# A two-helix minibinder against a bacterial XRE family regulator

The surface this binder covers lies in the C-terminal part of a bacterial XRE family transcriptional regulator. It is mostly helical, with aliphatic and aromatic side chains interspersed with polar and charged ones. The binder, 66 residues long, lays its two helices across it.

Target sequence: MKNFKGSMSMSEAVRRMVDDSGLPLKAIAAETGKGYTTLYRELDSEDDGAKIGVDTLPLLIRACCGDAPQEPPLPLVVLAARFGFRLVSDDVQPDKDDVRDECLDDGQALAAFHRAVREGKANPHTIEQMATELATEIAETSAAYASEWERQNRELQ

Starting binder sequence: SREEFRRAIETLESRAEAAREIAEDEIRELKRRGENPELVAVLERFVNEQLNPLLREFREILRELQ

The two are predicted to dock like this:
Amino acid sequence: MKNFKGSMSMSEAVRRMVDDSGLPLKAIAAETGKGYTTLYRELDSEDDGAKIGVDTLPLLIRACCGDAPQEPPLPLVVLAARFGFRLVSDDVQPDKDDVRDECLDDGQALAAFHRAVREGKANPHTIEQMATELATEIAETSAAYASEWERQNRELQ
Amino acid sequence: SREEFRRAIETLESRAEAAREIAEDEIRELKRRGENPELVAVLERFVNEQLNPLLREFREILRELQ
Repeated sequence: MKNFKGSMSMSEAVRRMVDDSGLPLKAIAAETGKGYTTLYRELDSEDDGAKIGVDTLPLLIRACCGDAPQEPPLPLVVLAARFGFRLVSDDVQPDKDDVRDECLDDGQALAAFHRAVREGKANPHTIEQMATELATEIAETSAAYASEWERQNRELQ
Repeated sequence: SREEFRRAIETLESRAEAAREIAEDEIRELKRRGENPELVAVLERFVNEQLNPLLREFREILRELQ
């Protein structure tokens, strides 16, 4: 069975984020204001009686990923993807040379994706990974250009 | 400059459109052959959930830069 980000439940996305953080669950619980046992039950896939509150999600993200994560937290990615939205970072601030390098990297990713699909030998999981990487790189390059454009507009004023 | 920004977004739109064409061509071929429904599902989600939103965003930006 394949685990596509678009098909992953919000609860599974949160559990994977917590697991990937590598932090002790007690430390995460402290950041959310919950007891260890309460948080453990809320994260337990076998316990349908314990639900993660919607206001707990931002606290979990902060505890697991920090205030300025380098990559978008998985629960945000899953939620945005379900409604047809993409996440971009507001902190991207490239200069012009960096923007050109990112553009070249996107072209190389497109060619790799095209080759993998045309050859027909890659399994669906590999194609999904390449597709996600390509879309992410395009979105990040767009954010870099948008940030540079906004900076230039401020300087002209 | 504004022209540099516009050209950059046009390049990104072209890349997203090319990726969509690649995916849609493969979806059509796989469906025609009745093969690999798992890959069809991956590619359909890619187009619908990632590429189409990007293309809409880029086209709106380009319209505003006219």

All structures here are computed, and the effect of each substitution is read from how a structure prediction model scores the interface, not from any measurement. Each variant is made from the current lead, initially the starting design, and is compared with it.

## The middle and rim of the interface

The Q50I substitution replaces a glutamine in binder helix 2 that rests against target A135. Predicted affinity decreases sharply. The model cannot place the variant on the target with confidence, so there are no new contacts to interpret. Isoleucine branches at its β carbon, close to the backbone, and may fit poorly where the slender, flexible glutamine lies.

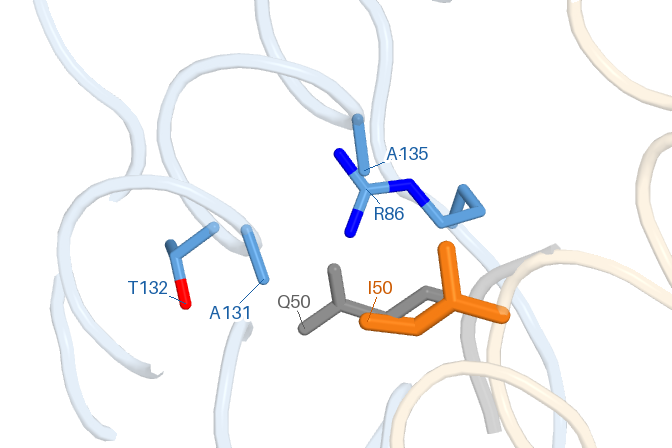
Q50I laid onto the lead's pose near target R86, A131, T132 and A135, with the old side chain gray, the new one orange and target residues blue. Dashes in these pictures mark polar contacts in a single prediction; the text counts only contacts that most of the models share.

Nearer the start of helix 2, binder E38 lies against target P124, and E38V exchanges it for valine. This variant is a poorer predicted binder. Valine still touches P124, so the contacts do not explain the decline. Glutamate's greater reach, its charge or its stronger preference for a helix could each play a part.

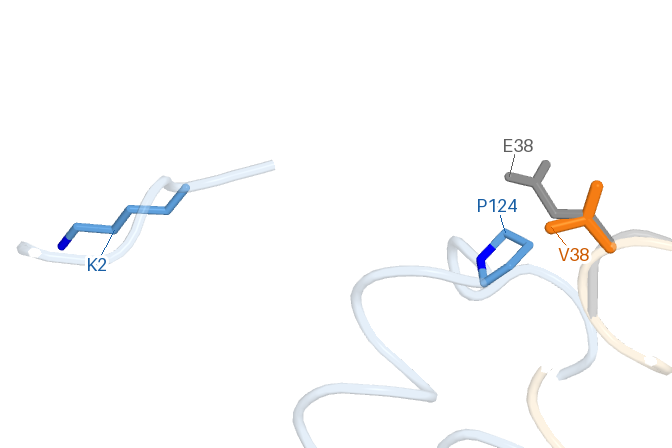
E38V with target K2 and P124.

In binder helix 1, L12 sits on target T141 and S142. With L12N, the design is less likely to bind, by the model. The asparagine touches target I138 and T141 and forms a hydrogen bond to the backbone of I138, but no longer meets S142. A polar group gives up bound water on entering an interface, and the new bond probably fails to repay that cost and the loss of leucine's nonpolar surface.

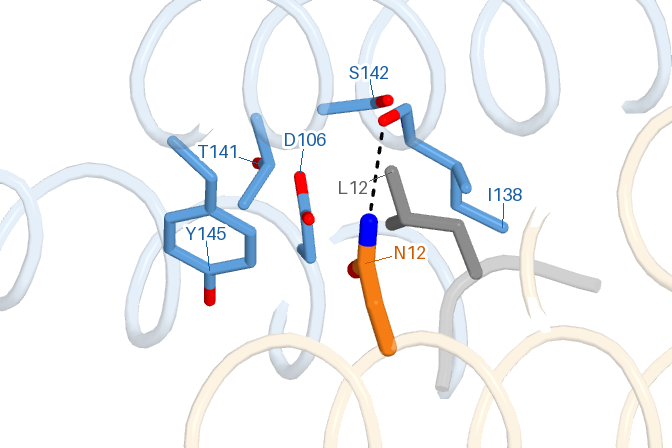
L12N among target D106, I138, T141, S142 and Y145.

E26H places a histidine farther along helix 1, where the binder's glutamate leans on target V117. The result is inferior by the score. Histidine keeps the V117 contact, leaving no clear structural cause, although a rigid, mostly neutral ring is quite unlike a flexible, charged chain.

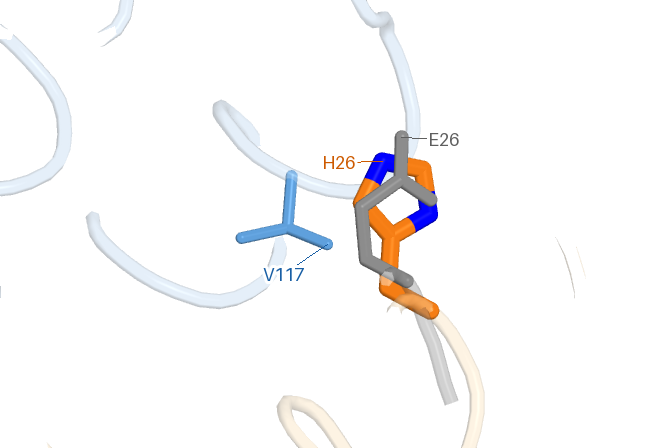
E26H beside target V117.

## The long C-terminal helix of the target

Binder A8 faces the ring of target Y145, and A8P converts it to proline. Predicted affinity decreases. Proline still meets Y145, but the hydrogen bond from binder S1 to target Q152, which involves the backbone, disappears. Lacking an amide hydrogen, proline interrupts a helix's own hydrogen bonding, and it may displace the binder's N-terminal end.

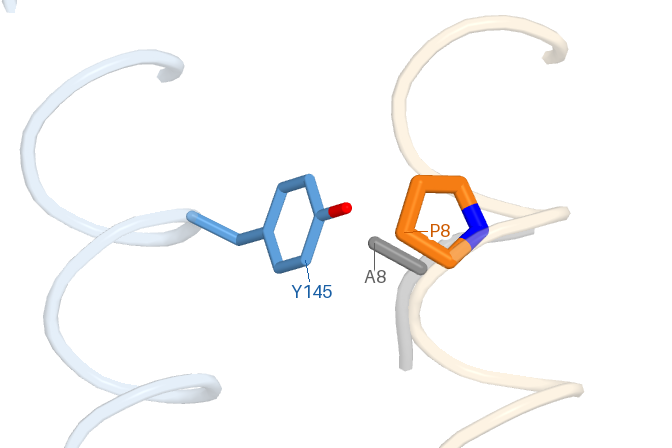
A8P against target Y145.

From helix 2, binder F58 reaches target I138 and S142. Exchanging it for threonine, F58T, gives a much poorer predicted binder. No reliable complex emerges from the model. A short, polar side chain presumably cannot fill the space of the phenyl ring or cover the nonpolar surface of I138.

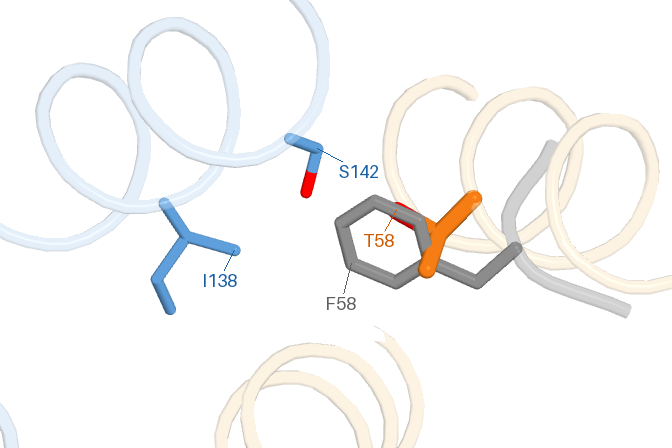
F58T with target I138 and S142.

## The nonpolar center and its surroundings

A19L enlarges a helix 1 alanine that only grazes target L110, F113 and L134. By the model, the variant is far less likely to bind. Its position on the target becomes uncertain. Although these neighbors suit leucine chemically, the likely obstacle is space: light contact from an alanine need not mean that there is a cavity to fill.

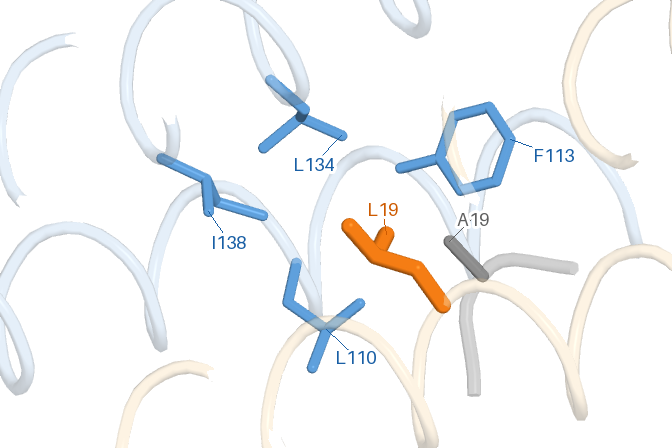
A19L surrounded by target L110, F113, L134 and I138.

L12M puts methionine in place of the binder leucine that lies on target T141 and S142. Predicted affinity is essentially unchanged, and the lead keeps its leucine. Methionine preserves both contacts and also reaches target I138. Taken with L12N, this suggests that the site favors a sizable nonpolar side chain but allows some latitude in its shape.

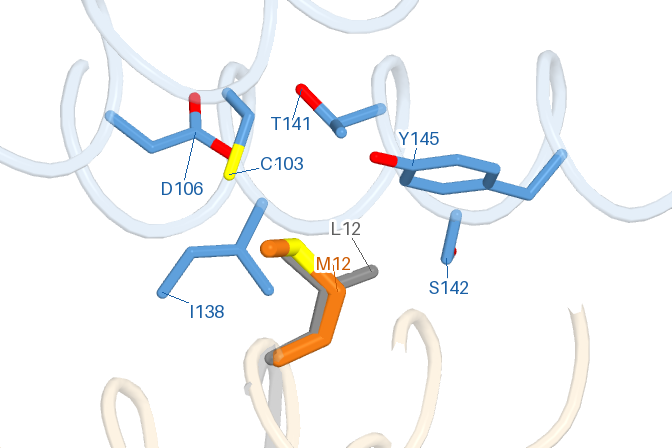
L12M among target C103, D106, I138, T141, S142 and Y145.

The neighboring binder residue, E13, has no persistent contact with the target, and E13R reverses its charge. The variant is a better predicted binder and becomes the current lead. Arginine makes no steady contact either, so direct recognition does not account for the gain. The target's binding region contains many acidic residues, and longer-range electrostatics may contribute, as might a change in the binder's internal charge pairing.

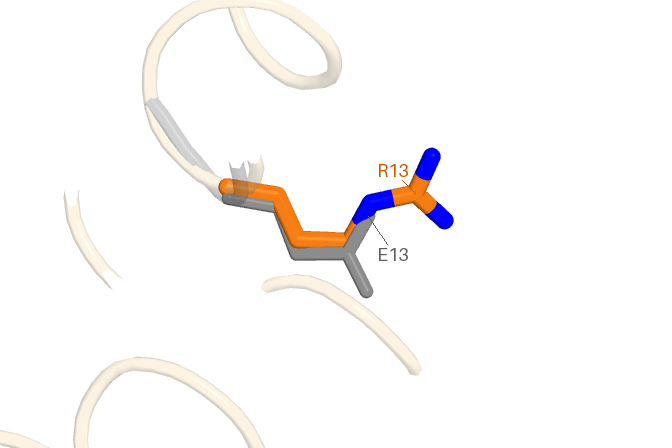
E13R, with no target residue close enough to be drawn.

## The central stretch of binder helix 2

In the current lead, binder R45 forms a salt bridge with target E128. R45V replaces it with a short, uncharged side chain, and predicted affinity decreases steeply. Valine has no lasting contact with the target. The simplest inference is that the charge pair matters, though valine's weaker preference for a helix may add to the loss.

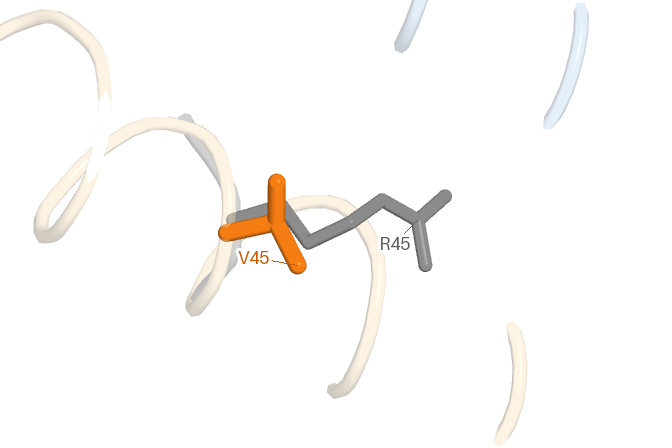
R45V, with the previous binder laid onto the new pose and no target residue near enough to draw.

Next to it, binder F46 lies against target F113 and A131. The F46L variant is far inferior by the score. The model finds no dependable arrangement of the two proteins. Leucine is still hydrophobic, so the site probably needs something more specific, such as the volume of phenylalanine or the meeting of its ring with that of F113.

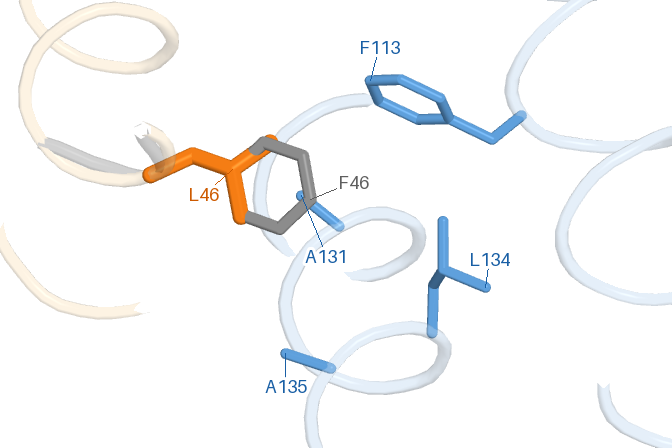
F46L laid onto the lead's pose, with target F113, A131, L134 and A135.

V40I adds one carbon to a helix 2 side chain that makes no sustained contact with the target. Predicted affinity increases, and this variant, which also carries E13R, becomes the current lead. I40 likewise stays off the target, but contacts change elsewhere. Binder R15 gains a hydrogen bond to the backbone of target L104 and stops pressing on C103. Binder L65 now meets target W149, while binder L54 leaves target A135. The effect appears indirect, perhaps through a small adjustment in how the binder's helices sit together.

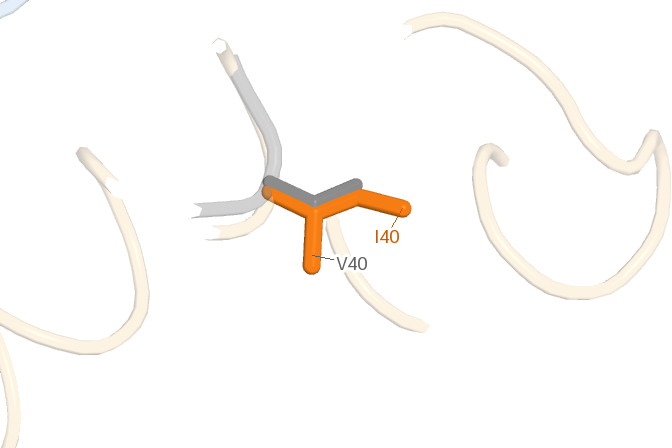
V40I, with no target residue within drawing range.

## Around target I138, E128 and L104

Binder A16 just brushes target I138, and A16V gives it two more methyl groups. The design is much less likely to bind, by the model. Valine does make fuller contact with I138. However, binder L54 loses its own contact with that residue, binder A18 comes away from target L110, and binder R15 loses its hydrogen bond to target L104. The branched side chain seems to act as a wedge, gaining locally at the expense of the wider fit.

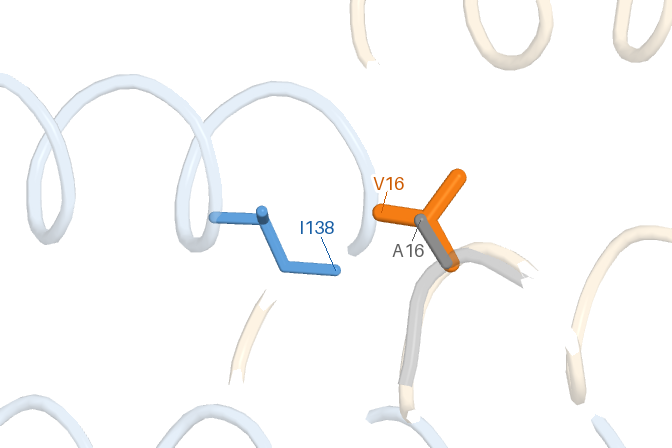
A16V against target I138.

V42I lengthens the binder valine that rests on target E128. This yields a poorer predicted binder. Isoleucine touches target P124 as well as E128, yet the hydrogen bond between binder R15 and the L104 backbone is again missing. Extra bulk here may nudge the binder enough to disturb a distant contact.

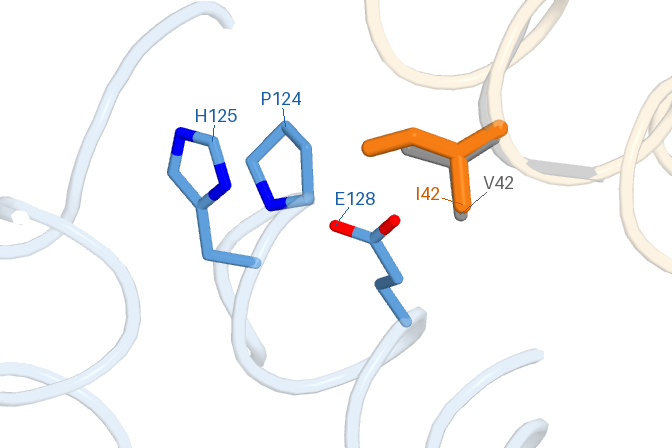
V42I with target P124, H125 and E128, the previous binder laid onto the new pose.

Binder N52, in helix 2, has no regular partner on the target, and N52L makes it nonpolar. The variant is about equally likely to bind, by the model, and is not carried forward. Leucine does not engage the target either. Binder T11 picks up a contact with target C103 and binder L54 regains target A135, without evident benefit. Position 52 is probably tolerant because it lies outside the interface.

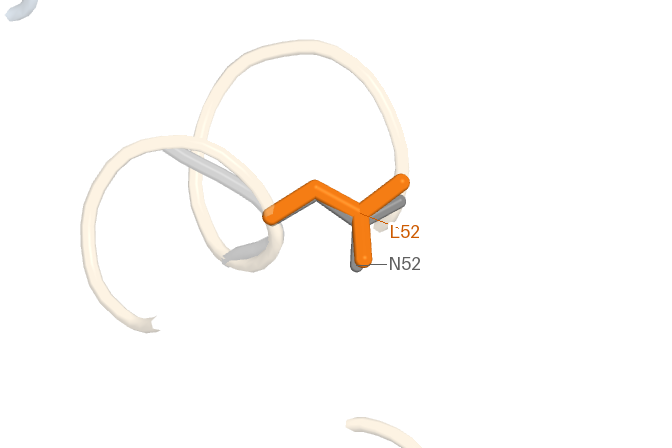
N52L, with the previous binder laid onto the new pose and no target residue close enough to show.

## The target-facing side of binder helix 1

A19N introduces a polar amide at the binder alanine that lightly touches target L110, F113 and L134. Predicted affinity decreases greatly. As with leucine, the model cannot settle on a bound arrangement. Similar results from a polar and a nonpolar side chain point to size as the shared difficulty, and asparagine may pay a further penalty in these oily surroundings.

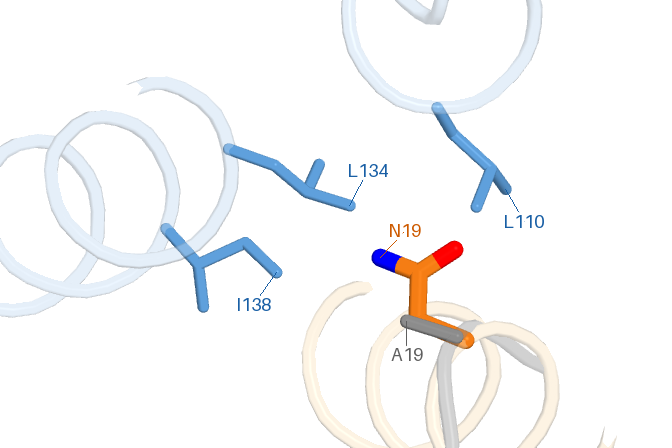
A19N laid onto the lead's pose, with target L110, L134 and I138.

In the current lead, binder A8 touches both L104 and Y145 of the target. A8Y, which sets an aromatic ring there, is far inferior by the score. The binder shifts on the target: Y8 meets Y145 but not L104, and binder L12 also moves against Y145. Binder R15 loses its hydrogen bond to L104, and binder A18 parts from target L110. Tyrosine is probably too large for the site. Together with A8P, this suggests a need for a residue that is both small and comfortable in a helix.

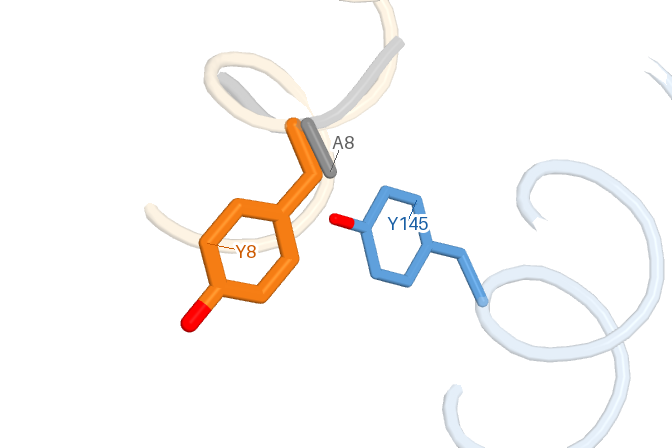
A8Y beside target Y145, with the previous binder laid onto the new pose.

## The complex as a whole

The best design carries E13R+V40I. It is a far better predicted binder than the starting design, and its interface is modelled with confidence, even though neither substituted residue steadily touches the target.

Final binder sequence: SREEFRRAIETLRSRAEAAREIAEDEIRELKRRGENPELIAVLERFVNEQLNPLLREFREILRELQ

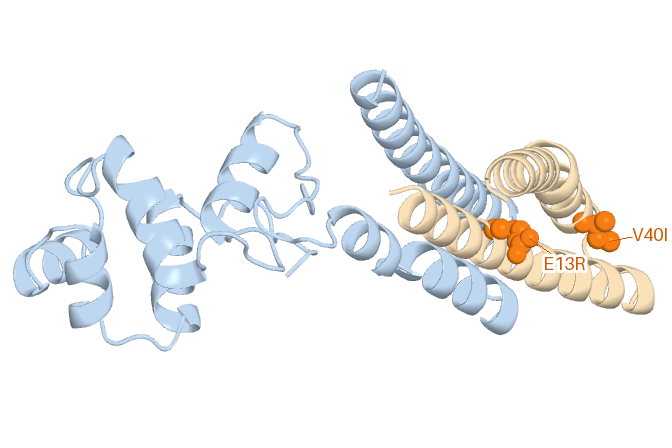
The final complex, with the target pale blue, the binder pale orange and the side chains of E13R and V40I as orange spheres.

The predictions favor an interface carried by large nonpolar side chains: binder F46 against target F113 and A131, F58 against target I138 and S142, and leucine or methionine at binder position 12, over target I138, T141 and S142. Binder F5, I22, L39, L43, L54 and L65 extend this surface in the model, but their contributions are untested.

Among these large residues, the model prefers alanine at binder positions 8, 16 and 19, and valine over isoleucine at 42. It also favors R45 paired with target E128, Q50 over target A135, and glutamates at binder positions 26 and 38. The hydrogen bond from binder R15 to the target L104 backbone is absent from several poorer variants, although no substitution tests it directly. Away from direct contact, arginine is favored at binder position 13 and isoleucine at 40.

The predictions argue against shrinking the phenylalanines at 46 and 58, making position 12 polar, removing the salt bridge, placing proline at 8, or adding bulk where the binder already lies close to the target. On this surface, a newly gained contact is no assurance of higher predicted affinity.